The target was the antibiotic biosynthesis monooxygenase from Actinomycetes.

Target sequence: MPVVYRVDKFQVPEAVRDEFWGHVRRTHEILRHQHGFLDDALLEQHSGPGRFNAVTIVRWSSEDDLPAARAAAEAGHRKAGFTPAAFFARTGIEADVANYVETTSG

Starting nanobody, numbered sequentially along the chain: EVQLVESGGGVVQPGGSLRLSCAASGFTLSSYFMYWYRQAAGIERELIAAITVGGITLYVDSVKGRFTISRDNSENTMYLQMNSLRAEDTGLYYCARPERPNDDSIYGEPLIWGQGTLVTVSS

Computed backbone of the complex, before any changes:
Amino acid sequence: MPVVYRVDKFQVPEAVRDEFWGHVRRTHEILRHQHGFLDDALLEQHSGPGRFNAVTIVRWSSEDDLPAARAAAEAGHRKAGFTPAAFFARTGIEADVANYVETTSG
Amino acid sequence: EVQLVESGGGVVQPGGSLRLSCAASGFTLSSYFMYWYRQAAGIERELIAAITVGGITLYVDSVKGRFTISRDNSENTMYLQMNSLRAEDTGLYYCARPERPNDDSIYGEPLIWGQGTLVTVSS
């Protein structure tokens, strides 16, 4: 099974930047304890014309680890009183989420 | 139209078994991560089991070793075999799929739910 790159891209209004990263950091702390977690990166746009100003990446050893990670995140959000869909709707944050695998060399 | 219909719930004594079914229509079940959730009275739904597109099964600790998720792609149906049932397993059982294939969103993207089937474990 190939390593899976979970890449979430966000357009985050400046007014909610610190609140956004607070929720993301809490979420990624949960993910770091899950089976199959390899590493993560929490990135802000430094330069360039791309429309997303925040990107998070998590590498998982297999796609088979993703359902348990989702369950742990949901439980953690519930404990924190965090409702991501309502938060994004209130703040206007846009998200583009997908899983990627490395291309084969040929 | 996308639909999920659960069945197979009922009243069973502790130590007993039940097999739940989740019949899918309007989509190919094997193209999606599929989930079983349960909801006990007064609490939120919780994930208990999942099956990946590749057919790998995952369980939360409270059901591991007692419950088995499976699917029959020719029937477009997912199953939950529940053995060694306990009173704390009482609740409404739902199957669910994400809105998109392979979508494992951790930031609250909606799931599509069935109506649920009731399991009551009592002596």
């Amino acid at each position: 099974m190939p390593v899976v790159y979970r890449v979430d891209k966000f357009q985050v209004p400046e007014a909610v930047r610190d609140e956004f990263w607070g929720h993301v950091r809490r979420t990624h702390e949960i993910l770091r304890h899950q089976h199959g977690f390899l590493d993560d990166a929490l990135l802000e746009q430094h330069s360039g014309p791309g429309r997303f100003n925040a990107v998070t990446i998590v590498r998982w050893s297999s796609e088979d680890d993703l359902p348990a990670a989702r369950a742990a995140a949901e439980a953690g959000h519930r404990k924190a009183g965090f409702t991501p869909a309502a938060f994004f709707a209130r703040t206007g944050i846009e998200a583009d989420v997908a899983n990627y695998v490395e291309t084969t060399s040929g | 139209e996308v639909q999920l219909v659960e069945s197979g719930g009922g009243v069973v004594q502790p130590g007993g078994s039940l097999r739940l079914s989740c019949a899918a229509s309007g989509f190919t079940l094997s193209s999606y991560f599929m989930y079983w959730y349960r909801q006990a009275a007064g609490i939120e739904r919780e994930l208990i089991a999942a099956i990946t597109v590749g057919g790998i099964t995952l369980y939360v600790d409270s059901v591991k070793g007692r419950f088995t998720i499976s699917r029959d792609n020719s029937e477009n149906t997912m199953y939950l075999q529940m053995n060694s049932l306990r009173a704390e397993d009482t609740g409404l059982y739902y199957c669910a799929r994400p809105e998109r294939p392979n979508d494992d969103s951790i930031y609250g993207e909606p799931l599509i739910w069935g109506q649920g089937t009731l399991v009551t474990v009592s002596s």

All structures and binding effects here were computed rather than measured, and they may be mistaken.

The first design changed Y to S at position 107, in the binder's CDR3 loop, and predicted binding was reduced. In the starting nanobody, the tyrosine ring rested against the target's F10, T27 and F88, a largely nonpolar patch. Serine is small and polar, so it probably could not cover that surface, although the variant could not be placed reliably enough to check. The starting nanobody remained the parent sequence, the one on which further substitutions were made.

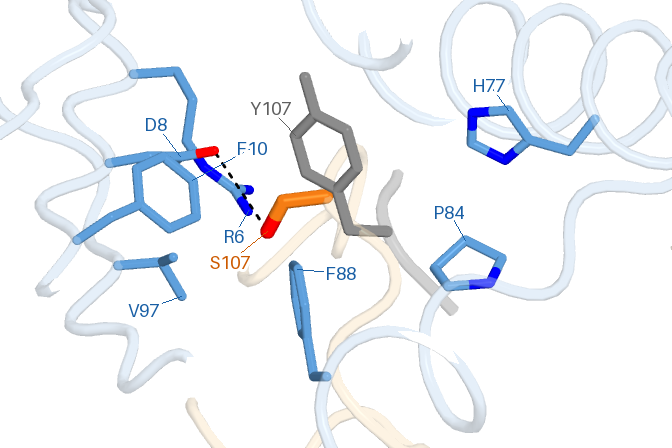
Y to S at position 107, with the old side chain in gray, the new one in orange and target residues, including F10, P84 and F88, in blue. Each close-up shows one of several predicted models, with close polar atoms joined by dashes; some don't hold up in repeat predictions, and the text doesn't count them.

Two CDR3 substitutions came next, Y to K at position 107 and L to V at position 111, and together they ranked worse. Lysine put a charge where the ring had met the target's phenylalanines, while valine shortened a side chain that had leaned on the target's R70. Either could have hurt, and the modelled complex was too uncertain to separate them. Neither was kept.

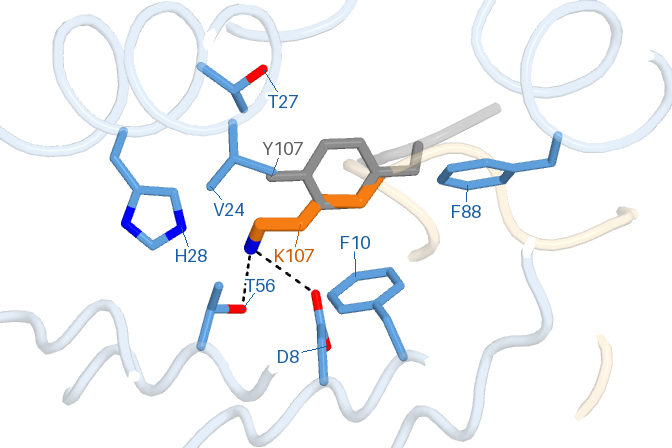
Y to K at position 107, with target residues including F10, T27 and F88.

Changing S to P at position 105 left predicted binding about the same. This CDR3 serine had hydrogen-bonded to the target's R70 through the backbone, a kind of contact that need not depend on a particular side chain. That may explain why even a rigid proline was tolerated, but no dependable structure emerged to show whether the bond survived. The parent sequence kept its serine.

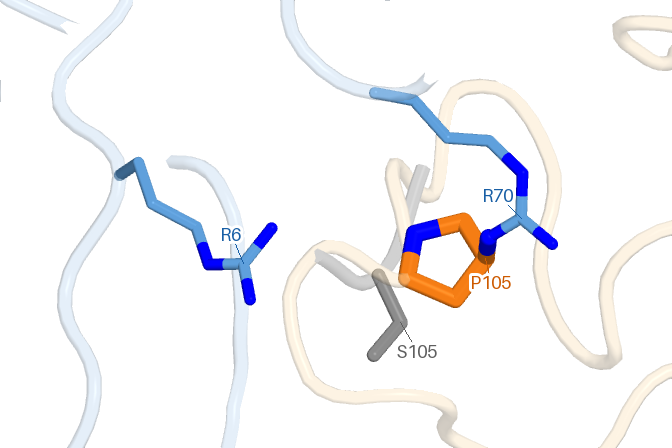
S to P at position 105, beside the target's R6 and R70.

With S to D at position 105, predicted affinity again held steady. The aspartate preserved the backbone bond to the target's R70 and formed a salt bridge with its R6. However, the binder's neighboring D104 gave up its own salt bridge to R6 for a backbone hydrogen bond, so one acid seems simply to have taken over from another. New contacts from the binder's L58 to the target's A68, and from the binder's N102 to the target's E63, brought no net benefit either. The substitution was set aside.

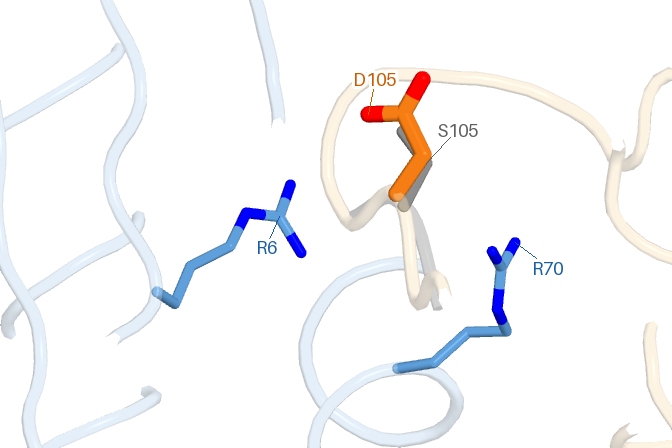
S to D at position 105, beside the target's R6 and R70.

A design with Y to E at position 107 ranked worse than the parent sequence. It removed the ring that had lain against the target's F10, T27 and F88, and the glutamate's own contacts could not be assigned with confidence. A carboxylate is costly to pull out of water, and a mostly nonpolar patch would probably offer little in return.

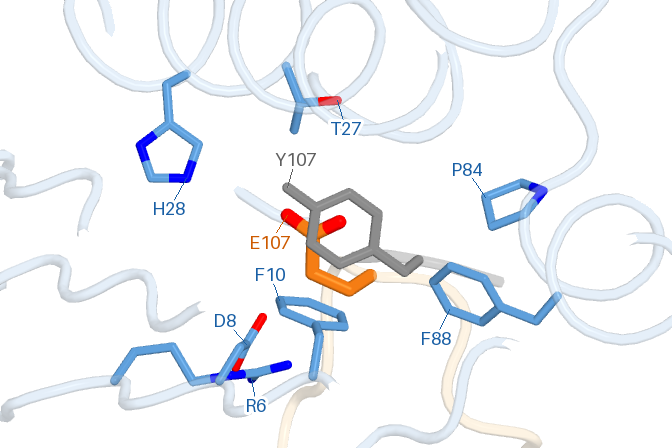
Y to E at position 107, with target residues including F10, T27, P84 and F88.

In CDR1, the substitution of Y to R at position 35 lowered predicted affinity. The tyrosine had sat against the target's P67 and R70, and an aromatic face suits both a proline ring and the flat end of an arginine. The variant had no trustworthy binding arrangement, but losing that face and bringing a positive charge near R70 are plausible causes. Tyrosine stayed.

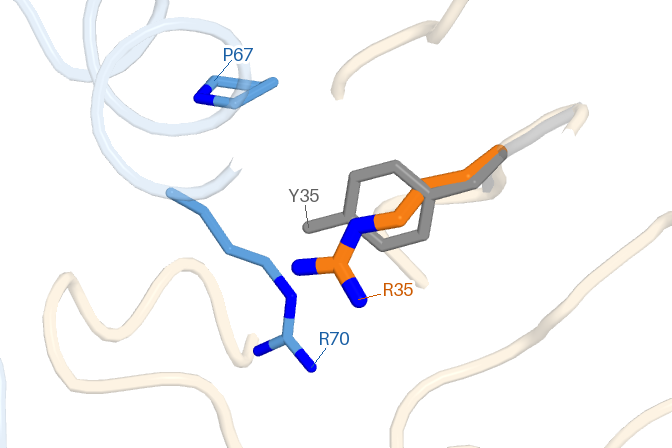
Y to R at position 35, with the variant overlaid on the parent's pose beside the target's P67 and R70.

The next design combined L to F at position 58, in CDR2, with L to W at position 111, in CDR3, and predicted binding was greatly improved. The leucine at 58 had touched only the target's P67, whereas phenylalanine extended across P67, A68 and A71. Such small side chains leave a shallow, nonpolar stretch of helix where a flat ring can lie close.

At 111, tryptophan lay against the target's R70 as leucine had, but offered a broader surface of a kind that interacts well with positive charge. The binder's framework residue L47 also came into contact with R70. Fuller coverage of this helix is a reasonable explanation for the gain, although neither substitution can be credited alone. Both were carried forward in the new parent sequence.

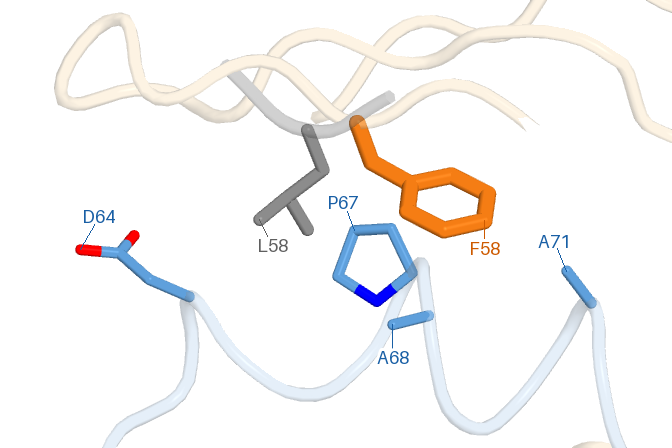
L to F at position 58, with the target's D64, P67, A68 and A71.

Against that parent, N to R at position 102 in CDR3 ranked about the same. The asparagine had only grazed the target's E63 and N99. Arginine lay along E63, formed a salt bridge with it and made a backbone hydrogen bond to N99, while the binder's Y37 gained a hydrogen bond to the target's R70. The cost of shedding water and holding a long side chain still may have cancelled these additions. Arginine was not adopted.

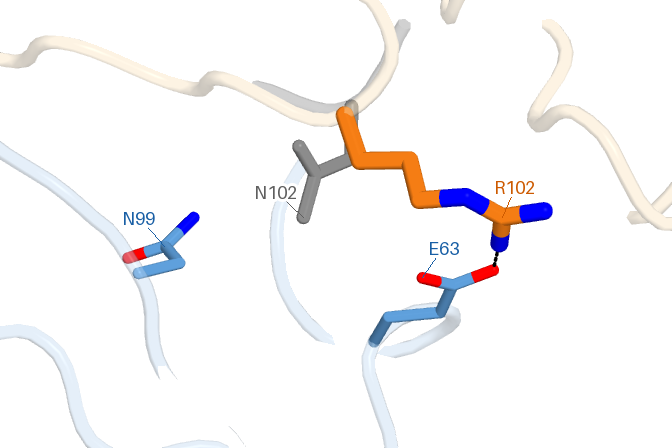
N to R at position 102, with the target's E63 and N99.

Predicted binding was essentially unchanged by V to T at position 53. This CDR2 valine had no consistent contact with the target, and the similarly sized threonine only brushed the target's E63. There was apparently little to gain or lose from so modest a change at the rim of the interface, and the parent sequence stayed as it was.

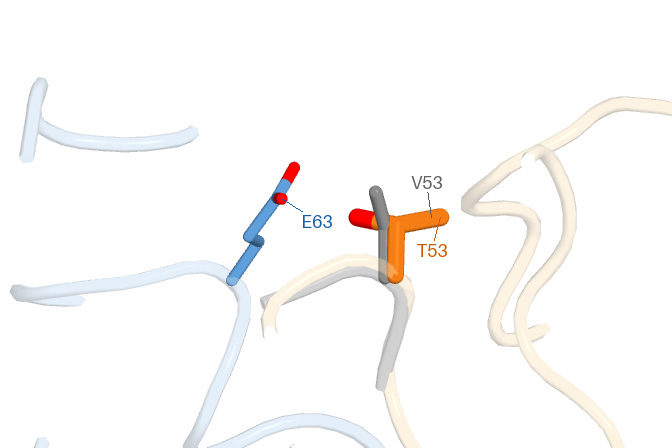
V to T at position 53, near the target's E63.

When the substitution was N to G at position 102, predicted affinity fell. Glycine made a backbone hydrogen bond to the target's N99, and the binder's Y37 again picked up a bond to the target's R70, so the contacts did not readily explain the decline. One possibility is that glycine loosened CDR3, making its bound shape more costly to adopt than with asparagine or arginine. The design was dropped.

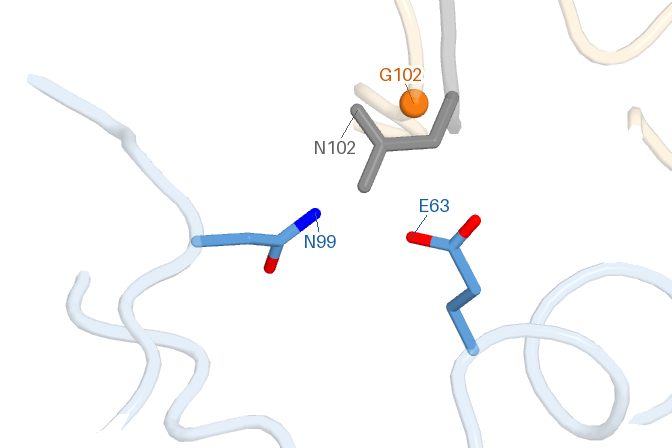
N to G at position 102, with the target's E63 and N99.

Back in CDR2, G to S at position 54 improved predicted binding. Glycine had made no lasting contact, whereas serine hydrogen-bonded to the target's D64, an acid already met by the binder's T52 and I56. A hydroxyl is a compact partner for a carboxylate and probably added to this cluster without crowding it. Replacing glycine may also have steadied the loop. S54 joined F58 and W111 in the parent sequence.

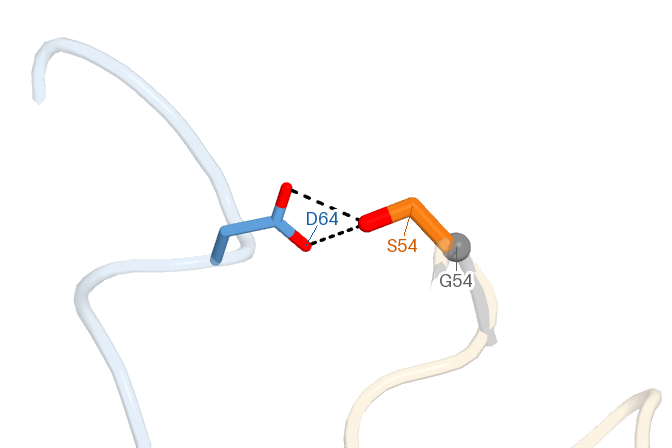
G to S at position 54, beside the target's D64.

On this updated background, Y to R at position 35 was tried again and ranked far worse. The ring that had met the target's P67 and R70 was gone, and once more the variant could not be positioned with any certainty. The gains elsewhere evidently did not make this tyrosine dispensable, or did not make a positive charge acceptable in its place.

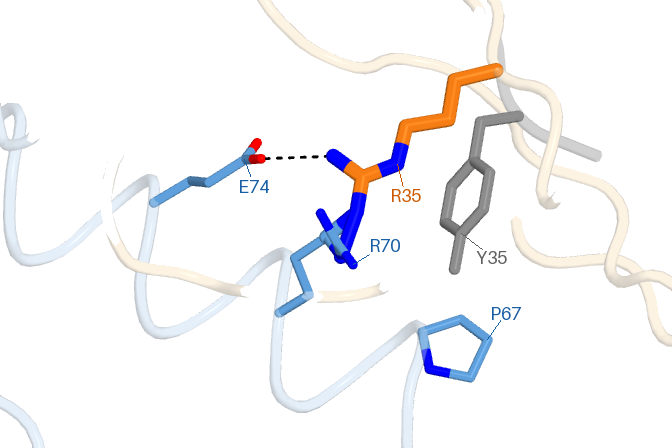
Y to R at position 35, with the target's P67, R70 and E74.

Pairing F to Y at position 33, in CDR1, with I to L at position 106, in CDR3, sharply reduced predicted binding. The phenylalanine had nestled against the target's E63, L66 and P67, and tyrosine traded that packing for a hydrogen bond to E63. At 106, leucine kept isoleucine's contacts with the target's L31, R70 and A73 but no longer reached T27.

The losses spread further. The binder's Y35 parted from the target's P67, and the binder's T52 lost both its hydrogen bond and its close fit with the target's D64. Two conservative-looking substitutions thus appeared to disturb how several loops sat on the target, though their separate shares were unknown. Neither was retained.

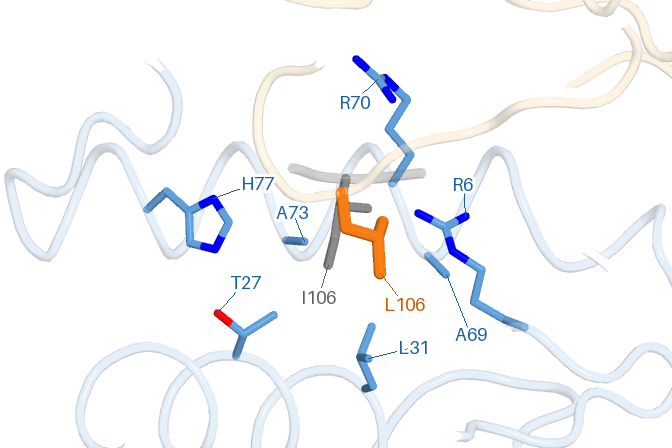
I to L at position 106, with target residues including T27, L31, R70 and A73.

A design carrying E to F at position 109 ranked level with the parent sequence. The CDR3 glutamate had touched the target's V97. Phenylalanine reached F88 and A95 as well, and the binder's Y107 gained a contact with the target's H77. The contacts did not explain why this wider coverage brought no predicted benefit, but the position clearly accepted very different side chains. Glutamate was left in place.

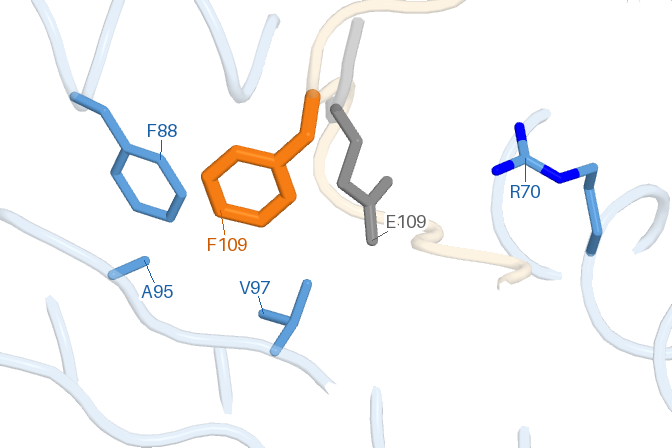
E to F at position 109, with the target's R70, F88, A95 and V97.

After F to Y at position 58, predicted affinity fell steeply. Both rings covered the target's P67, A68 and A71, so the identity of the partners gave no explanation. The only chemical difference was a hydroxyl at the ring's tip, which may have been crowded or shielded from water without finding a hydrogen-bond partner. Being aromatic was apparently not enough here, and phenylalanine was retained.

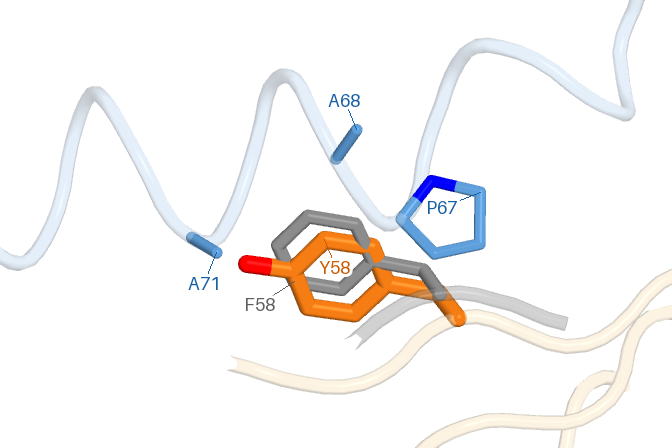
F to Y at position 58, with the target's P67, A68 and A71.

Substituting N to K at position 102 made no appreciable difference to predicted binding. In the current parent, the asparagine lay against the target's E63, hydrogen-bonded to it and made a backbone bond to the target's N99. Lysine stayed against E63 and formed a salt bridge, but the N99 bond disappeared, and the binder's I106 lost touch with the target's L31. As with arginine, a charge pair seemed to offer no net advantage over asparagine, which remained.

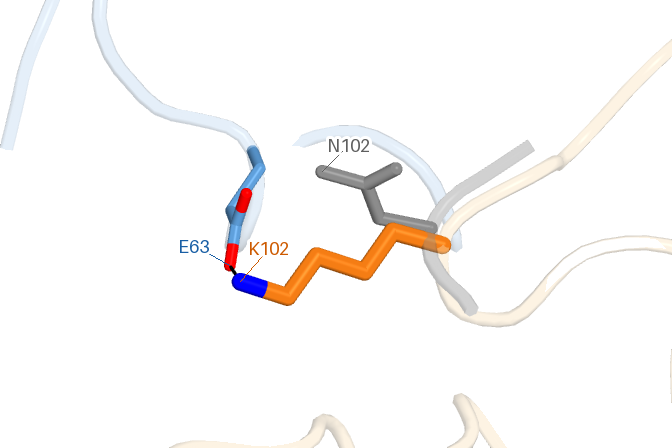
N to K at position 102, beside the target's E63.

The design with F to I at position 33 ranked worse. Where phenylalanine had spanned the target's E63, L66 and P67, isoleucine reached only L66. Both side chains are hydrophobic, so the difference probably lay in shape, with the shorter, branched residue unable to cover as much of the helix as a ring. The parent sequence was unchanged.

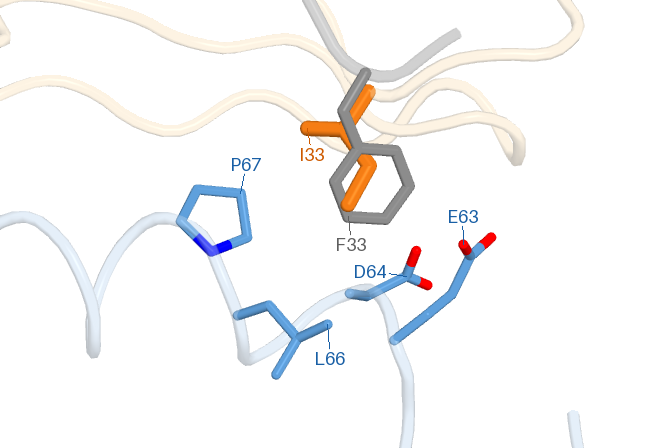
F to I at position 33, with the target's E63, D64, L66 and P67.

Changing Y to M at position 107 caused a large drop in predicted affinity. In this parent, the tyrosine was lodged against the target's F10, P84 and F88. Methionine kept F88 and found F82, but lost F10 and P84. Taken with the serine and glutamate results, this suggested that the patch favored a broad, rigid ring, which even a flexible hydrophobic chain could not replace. Tyrosine was kept.

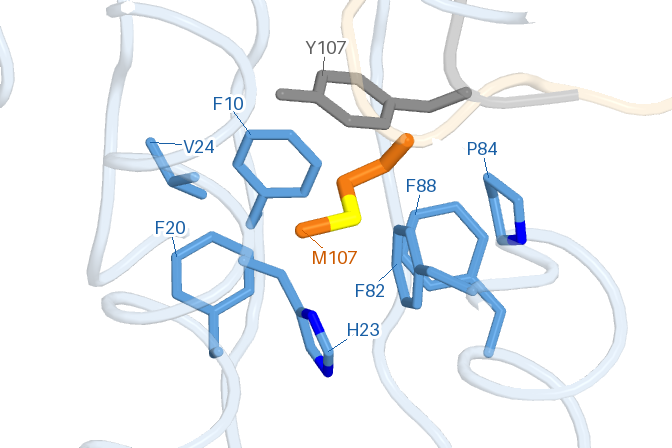
Y to M at position 107, with target residues including F10, F82, P84 and F88.

Another design joined I to N at position 56, in CDR2, with D to F at position 104, in CDR3, and it ranked far worse. Asparagine maintained isoleucine's contact with the target's D64 and added a hydrogen bond. At 104, phenylalanine kept the backbone bond to the target's R6 and the contact with L66, but rested against R70 instead of making a backbone bond to it.

Replacing an acid with a bulky ring near two target arginines could have been costly, as could making position 56 more polar. Neither substitution was tested alone, so the cause remained open, and both were discarded.

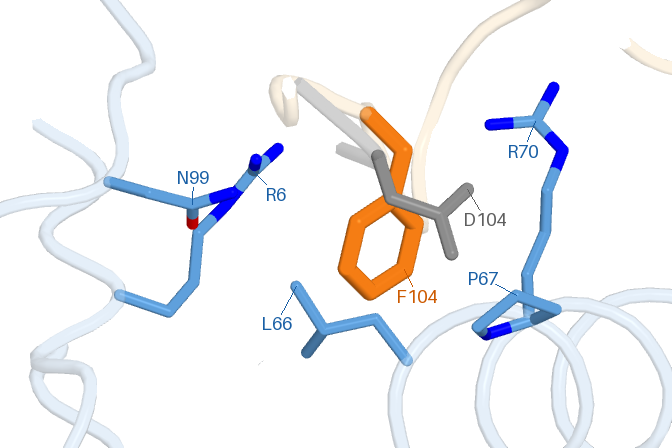
D to F at position 104, with target residues including R6, L66 and R70.

The best design overall carried three substitutions: G to S at position 54, L to F at position 58 and L to W at position 111. It ranked far better than the starting nanobody, and its interface was predicted with moderate confidence.

Final sequence: EVQLVESGGGVVQPGGSLRLSCAASGFTLSSYFMYWYRQAAGIERELIAAITVSGITFYVDSVKGRFTISRDNSENTMYLQMNSLRAEDTGLYYCARPERPNDDSIYGEPWIWGQGTLVTVSS

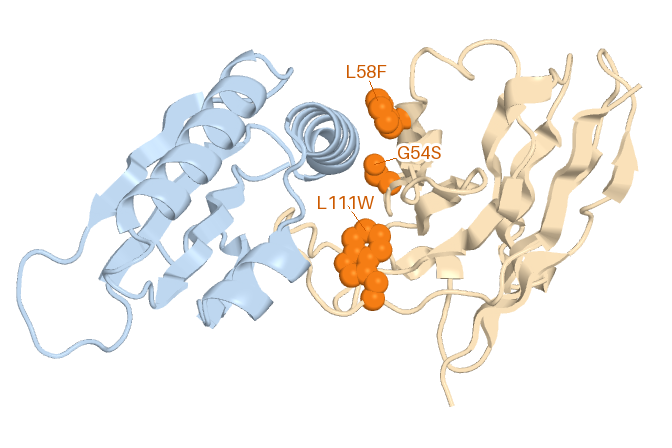
The whole final complex, with the target in pale blue, the binder in pale orange and the side chains that differ from the start as orange spheres.

The predictions favored a binder that covered the target's helical surface from E63 to A71 with aromatic side chains. On the binder, that meant F33 against the target's E63, L66 and P67, Y35 against P67 and R70, and the jointly introduced F58 and W111, the former over P67, A68 and A71 and the latter against R70. CDR3 supplied a second nonpolar anchor, with Y107 on the target's F10, P84 and F88, and I106 on its T27, L31, R70 and A73. Among polar contacts, the predictions favored a small hydrogen-bond donor at binder position 54, joining T52 at the target's D64. The best design also preserved backbone bonds from its D104 and S105 to the target's R70.

The binder changes to avoid, on these predictions, were replacing the ring at 107 with a small, charged or flexible side chain, arginine at 35, isoleucine at 33, tyrosine at 58 and glycine at 102. Y33 with L106, and N56 with F104, were disfavored as pairs. Positions 53, 105 and 109 tolerated the substitutions tried, as 102 did arginine and lysine, but none of the new salt bridges raised predicted affinity. In these models, the target rewarded closely fitted rings on its nonpolar surfaces and a short hydrogen-bonding side chain beside its D64.